# Nanobody recognition of a Pseudomonas I78 family peptidase inhibitor

Target, a peptidase inhibitor I78 family protein from Pseudomonas: MDRLTDEQVIDDFQHIIGQKYSQAILHEVQQESGRPVRAGHYGTTDYCPERINLEMDDQDAITGITFG

Starting nanobody (VHH): EVQLQESGGGLVQAGGSLRLSCAASGSISSIIQTGWYRQAPGKQREVVAVISSRGKTAYVDSVKGRFTISRDNAKNTVYLQMNSLKPEDTAVYYCNVREGYVRGYQEWGKGTLVTVSS

Folding the sequences together gives this model.
Amino acid sequence: MDRLTDEQVIDDFQHIIGQKYSQAILHEVQQESGRPVRAGHYGTTDYCPERINLEMDDQDAITGITFG
Amino acid sequence: EVQLQESGGGLVQAGGSLRLSCAASGSISSIIQTGWYRQAPGKQREVVAVISSRGKTAYVDSVKGRFTISRDNAKNTVYLQMNSLKPEDTAVYYCNVREGYVRGYQEWGKGTLVTVSS
Repeated sequence: MDRLTDEQVIDDFQHIIGQKYSQAILHEVQQESGRPVRAGHYGTTDYCPERINLEMDDQDAITGITFG
Repeated sequence: EVQLQESGGGLVQAGGSLRLSCAASGSISSIIQTGWYRQAPGKQREVVAVISSRGKTAYVDSVKGRFTISRDNAKNTVYLQMNSLKPEDTAVYYCNVREGYVRGYQEWGKGTLVTVSS
């Protein structure tokens, strides 16, 4: 299965920035990108180069997309 | 590393317009997204608008139709055109860049104050 690159993920999912997080958004990003997705705040320092991280504020709005 | 310089902030009356600029220099070839965030007193920083390296944009709902993000590749500068300004748009506006190669790497500008008087 071809996985989307970081740049393709940004291009394809830029529209979710500013929206309220939902599990449906997480599953869509995971399905369409072919990559594992983590949302919210995490206490770990692990590095996973294929992982997409959905950053969120305290009102559950998605504020950014990062990788690793 | 990337260096960011914001400009264009100031005091404006409600209904007015401002254009913010964010000039990027240094190792800019790795940037995959540039954006504007803002922080009002007593609030957390929030996203305002973002633009990808391929030109795709997104906006928070409260600014859609009023703000436009754009990029001038020749000047390595990203702009935020802010029209129909409201007092609730008052905040320090920060430029942000994100890199796709370096894990979680991002840079923030020092911020530029926008004050909208009623």

The site spans a helical surface of the target (Asp6, Glu7, Ile10, Asp11, Gln14, His15), strand residues (Glu55, Asp57, Ile62 through Phe67) and loop residues that include Ile17, Gln19, Arg35 and Tyr47. It mixes acidic and polar side chains with hydrophobic ones. Both chains are numbered sequentially, without an antibody numbering scheme.

All structures and binding outcomes here are computed, with no experimental measurement behind them. Each design mutates the current lead, meaning the best nanobody so far, and is compared with it. The first lead is the starting sequence, which cannot be placed reliably on the target.

1. The predicted affinity conferred by R98S, in CDR3, roughly equals that of the current lead. A long, positively charged side chain gives way to a short, neutral one, but neither version has a dependable binding geometry. The tie therefore says little about what this position contributes in a docked complex. The starting sequence remains the lead.

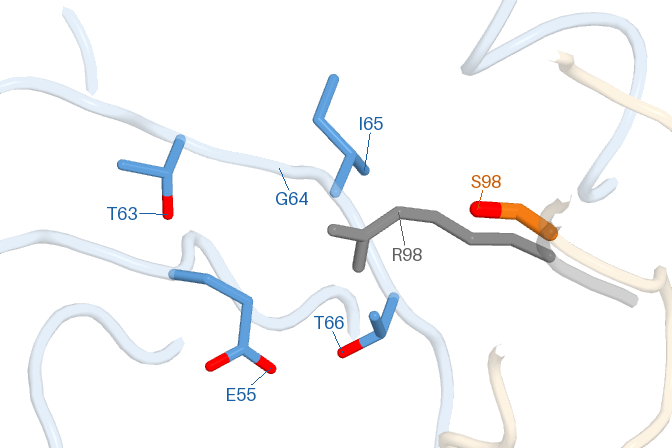
R98S near target Glu55 and Thr63 through Thr66, with the old side chain in gray, the new one in orange and target residues in blue. In every panel, a dashed line is a polar contact in that particular model; the text counts only contacts that most of the models share.

2. S52T/Y101M is predicted to be affinity-reducing. The pair adds a methyl branch in CDR2 and replaces an aromatic ring in CDR3 with a flexible thioether. The placement is uncertain both before and after, so contacts offer no explanation and neither mutation can be singled out. Both are dropped.

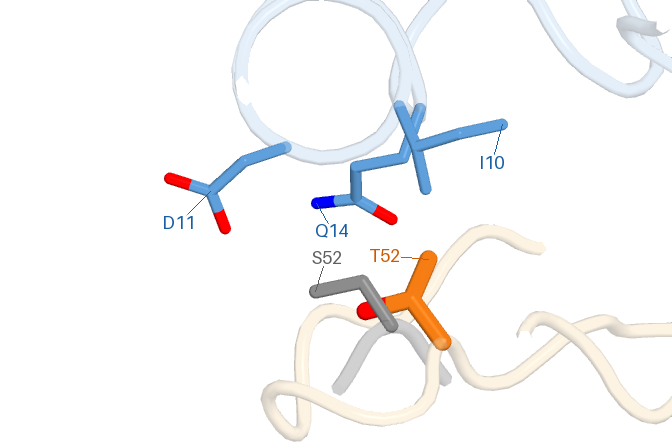
S52T with target Ile10, Asp11 and Gln14.

3. With I32L/Q33Y, in CDR1, the binder is expected to bind more tightly. A defined complex now emerges. Binder Leu32 rests against target Phe67, while Tyr33 lies against target Ile10, Ile17 and Ile65 and forms a hydrogen bond to the Ile65 backbone. Tyrosine suits such a spot because it offers a broad ring to aliphatic side chains and a hydroxyl to a polar main-chain group. The gain belongs to the two mutations together, and this design becomes the lead.

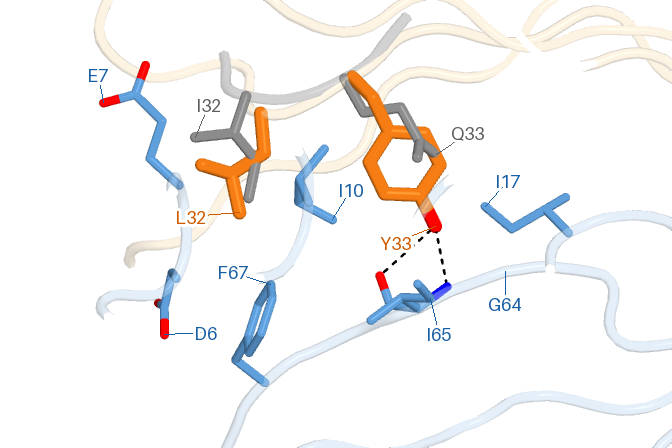
I32L/Q33Y among target Ile10, Ile17, Ile65 and Phe67.

4. The predicted affinity conferred by Y33A trails that of the current lead. Alanine removes both the ring that covers the target isoleucines and the hydroxyl available to the Ile65 backbone, and the complex is no longer well defined. This suggests that binder Tyr33 is an anchor, although it does not separate the roles of ring and hydroxyl. Tyrosine stays.

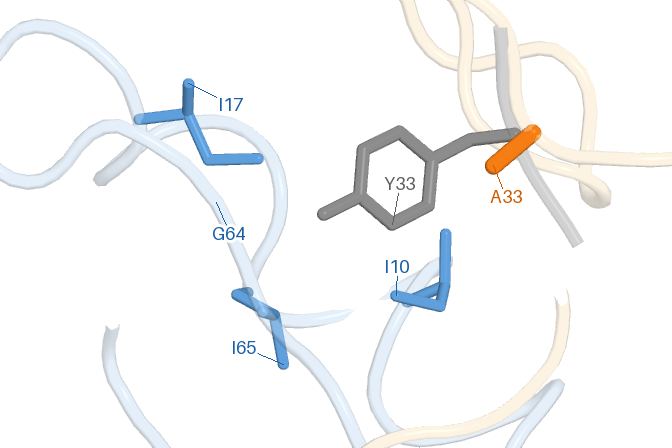
Y33A, superimposed on the lead's pose, with target Ile10, Ile17 and Ile65.

5. G104N, in CDR3, is computed to be affinity-enhancing. Binder Gly104 only grazes target Thr66 and Phe67, whereas asparagine forms a hydrogen bond to the Phe67 backbone. A short amide is a natural partner for the exposed main chain of a strand, and the new bond plausibly helps hold CDR3 in place. CDR2 also settles differently. Binder Lys56 trades its backbone hydrogen bond to target Gln14 for a packing contact, the Thr57 backbone bonds to Gln14 instead, and Ala58 meets target His15. Asn104 is carried forward in the new lead.

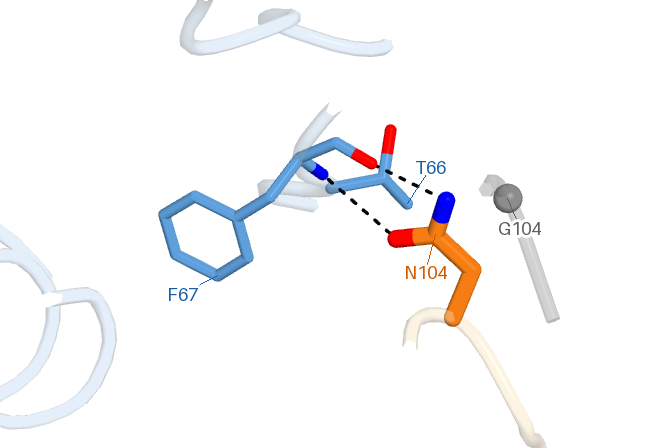
G104N beside target Thr66 and Phe67.

6. With L32H, the binder is expected to bind far less tightly. In the lead, binder Leu32 nestles against target Glu7, Ile10 and Phe67, and with histidine no reliable placement remains. A flat, polar imidazole is probably a poor substitute for leucine on this largely hydrophobic patch, even with an acidic residue nearby. Leu32 is retained.

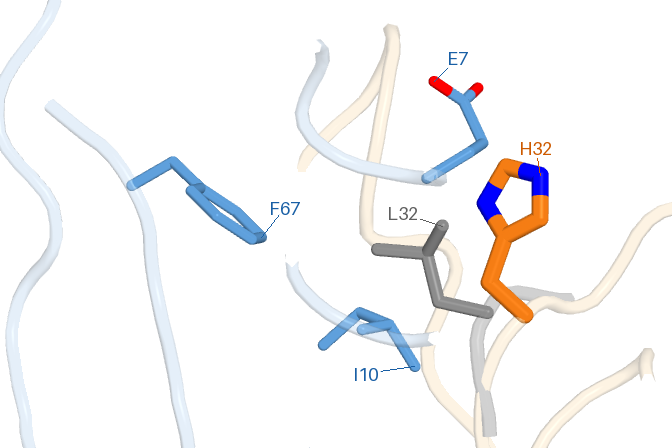
L32H, superimposed on the lead's pose, with target Glu7, Ile10 and Phe67.

7. The predicted affinity conferred by R54S, in CDR2, is about equal to that of the current lead. Binder Arg54 lies against target Asp11 and forms a salt bridge with it, and serine substitutes a hydrogen bond to the same residue. The Lys56 backbone also regains its bond to target Gln14. In CDR3, binder Arg103 loses a salt bridge to target Asp6 and a hydrogen bond to the Pro49 backbone, but escapes the nearby positive charge of target Arg35. These changes may offset one another, and a charge at position 54 appears dispensable when a polar contact remains. The lead keeps Arg54.

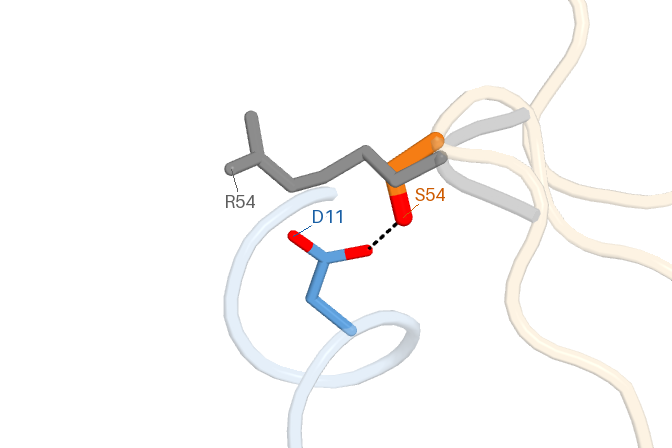
R54S beside target Asp11.

8. T57F, in CDR2, is predicted to be affinity-reducing. Binder Thr57 bonds to target Gln14 through its backbone, whereas phenylalanine makes only glancing contact there. The binder's Ser52 backbone picks up a bond to Gln14, but Leu32 loses contact with target Ile10, and Lys56 loses its hydrogen bond to the target Asp11 backbone. The large ring seems to disturb the fit without finding a hydrophobic partner. The lead is unchanged.

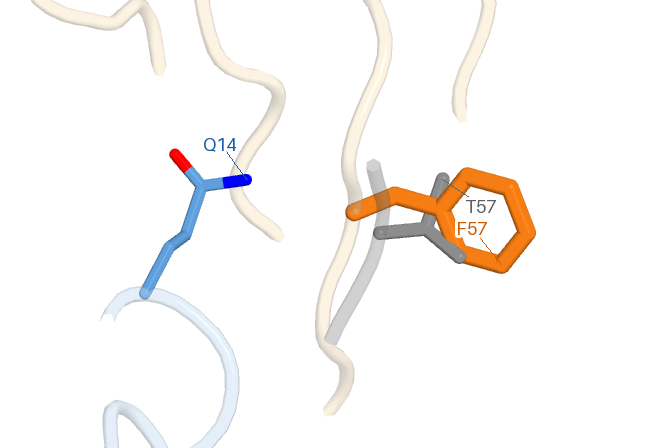
T57F beside target Gln14.

9. With A58L/R98K, the binder is expected to bind much less tightly. In the lead, binder Ala58 sits against target Gln14 and His15, and Arg98 forms a salt bridge with target Glu55. The double mutant has no dependable docking geometry. Leucine may crowd the helix, and lysine keeps the charge but lacks arginine's reach and forked hydrogen bonding. Either could contribute, and neither is kept.

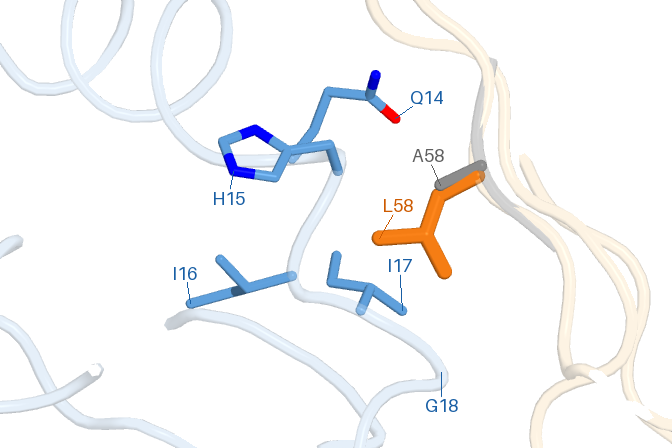
A58L, superimposed on the lead's pose, with target Gln14 through Gly18.

10. The predicted affinity conferred by Y33F falls far below that of the current lead. Phenylalanine preserves the ring that contacts target Ile10 and Ile17 and removes only the hydroxyl, yet the complex loses its defined arrangement. The likely cause is loss of the hydrogen bond to the target Ile65 backbone. As neither alanine nor phenylalanine can stand in, hydrophobic bulk alone appears insufficient here. Tyr33 stays.

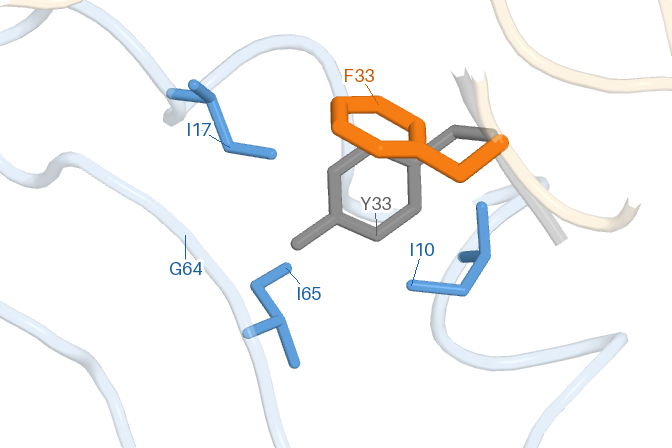
Y33F, superimposed on the lead's pose, with target Ile10, Ile17, Gly64 and Ile65.

11. A58L/N104M is computed to be strongly affinity-reducing, and the mutant cannot be placed with confidence. Methionine cannot reproduce the hydrogen bond from binder Asn104 to the target Phe67 backbone, while leucine again adds bulk beside target Gln14 and His15. Its presence in design 9 as well casts suspicion on Leu58, but neither design isolates it. Both mutations are discarded.

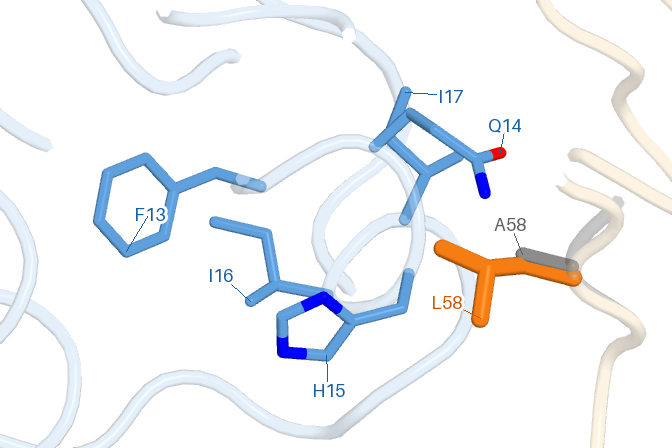
A58L, superimposed on the lead's pose, with target Phe13 through Ile17.

12. With K56R/N104G, the binder is expected to bind far less tightly, and its position on the target becomes uncertain. Binder Lys56 lies along target Asp11 and Gln14 and bonds to the Asp11 backbone, an arrangement that a broader guanidinium group may not preserve. Glycine at 104 undoes the mutation of design 5 and gives up the bond to the target Phe67 backbone. That reversal probably explains part of the loss, leaving the effect of Arg56 unresolved. The lead stands.

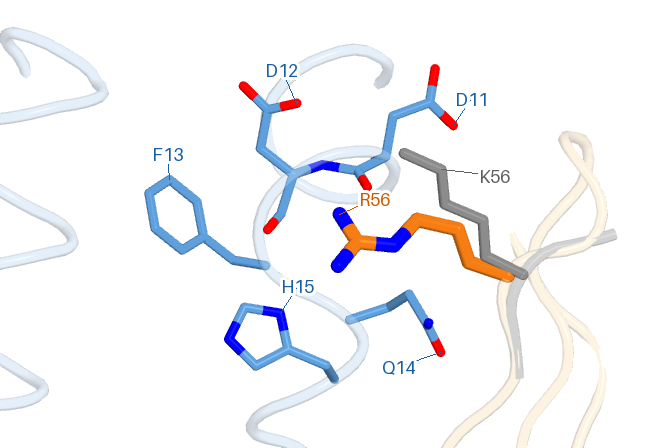
K56R, superimposed on the lead's pose, with target Asp11 through His15.

13. The predicted affinity conferred by A58G far exceeds that of the current lead. Binder Ala58 presses against target Gln14 and His15, whereas glycine only brushes these residues and Ile17. The gains appear elsewhere: binder Tyr33 and Val50 now contact target Gln14, and Ser52 forms a hydrogen bond to target Asp11. The bonds from binder Lys56 to the Asp11 backbone and from the Thr57 backbone to Gln14 are lost. Removing a methyl group, perhaps helped by glycine's backbone freedom, apparently lets the helix seat better against the neighboring residues. This design becomes the lead.

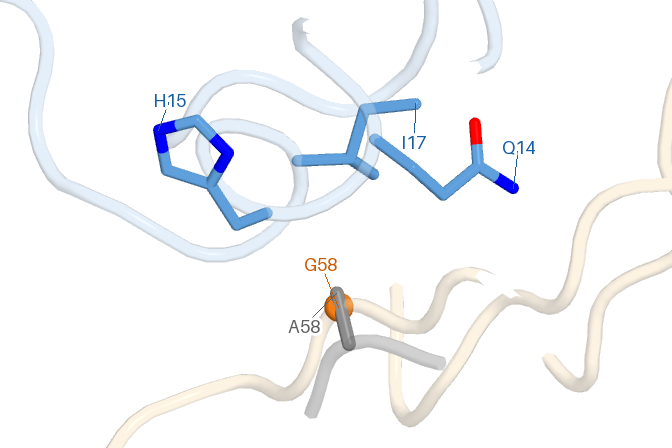
A58G with target Gln14, His15 and Ile17.

14. Y33F/Y59R is predicted to be strongly affinity-reducing, with no well-defined complex remaining. In the lead, binder Tyr33 contacts target Ile10, Gln14 and Ile17 and still bonds to the Ile65 backbone. Tyr59, in CDR2, bonds to target Gln19 through its own backbone, which arginine could in principle do too. Given design 10, the missing hydroxyl at 33 could account for the result, so little can be concluded about Arg59. Both tyrosines are kept.

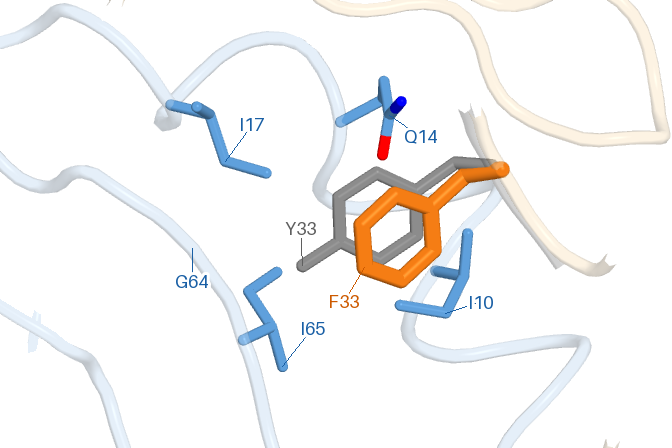
Y33F, superimposed on the lead's pose, with target Ile10, Gln14, Ile17 and Ile65.

15. With I51L, in CDR2, the binder is expected to bind much less tightly, and a reliable placement is lost. Binder Ile51 makes only marginal contact with target Gln14, so the interface contacts do not explain the size of the effect. One possibility is that its beta-branched side chain supports the CDR2 conformation that presents Val50 and Ser52. Ile51 is retained.

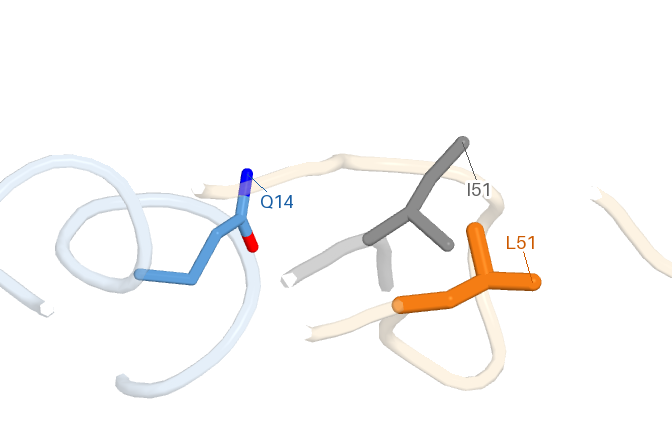
I51L, superimposed on the lead's pose, with target Gln14.

16. The predicted affinity conferred by G58L trails that of the current lead by a wide margin. Where binder Gly58 skims target Gln14, His15 and Ile17, leucine leaves the complex without a dependable geometry. Here leucine is tested alone, and the result agrees with designs 9 and 11. The predicted order of glycine, then alanine, then leucine suggests there is very little room for a side chain. Gly58 stays.

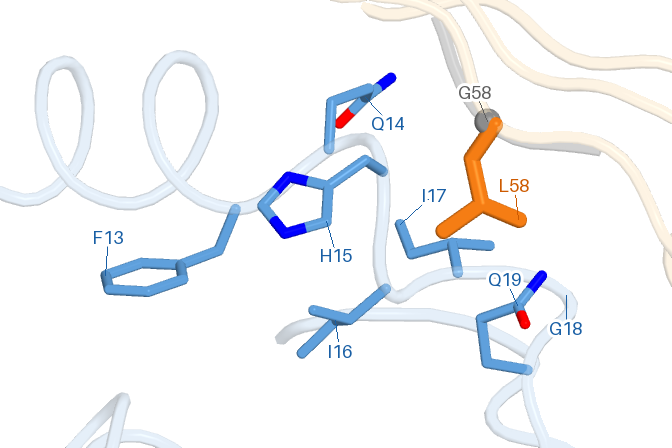
G58L, superimposed on the lead's pose, with target Phe13 through Gln19.

The best design overall is design 13, which carries I32L/Q33Y/A58G/G104N. It has a confidently modelled interface and is predicted to bind far more tightly than the starting nanobody.

Final sequence: EVQLQESGGGLVQAGGSLRLSCAASGSISSILYTGWYRQAPGKQREVVAVISSRGKTGYVDSVKGRFTISRDNAKNTVYLQMNSLKPEDTAVYYCNVREGYVRNYQEWGKGTLVTVSS

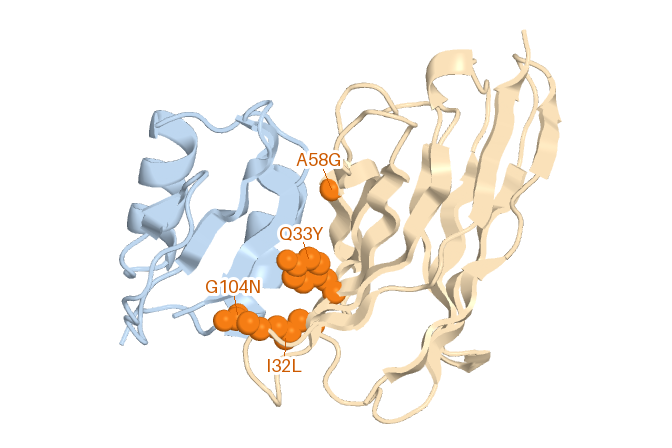
The whole final complex, with the target in pale blue, the binder in pale orange and the side chains that differ from the start as orange spheres.

On this target, the predictions favor hydrophobic contact combined with hydrogen bonds to the strand backbone. Binder position 33 calls for tyrosine, with its ring against target Ile10, Gln14 and Ile17 and its hydroxyl available to the Ile65 backbone. Position 32 favors an aliphatic residue such as leucine beside target Glu7 and Ile10. Position 104 favors asparagine, bonded to the target Phe67 backbone. Position 58 does best as glycine, which appears to let binder Val50 and Ser52 engage the helix, while position 54 accepts either arginine or serine opposite target Asp11.

The final model also has salt bridges from binder Arg98 to target Glu55 and from Arg103 to target Asp6, together with contacts from framework Tyr37 and Val47 to target Thr63 and from Asp61 to target Gln19. The individual value of these contacts in the docked complex is untested. The predictions argue against bulk at binder position 58, phenylalanine at 57, histidine at 32, leucine in place of Ile51, and removal of the Tyr33 hydroxyl.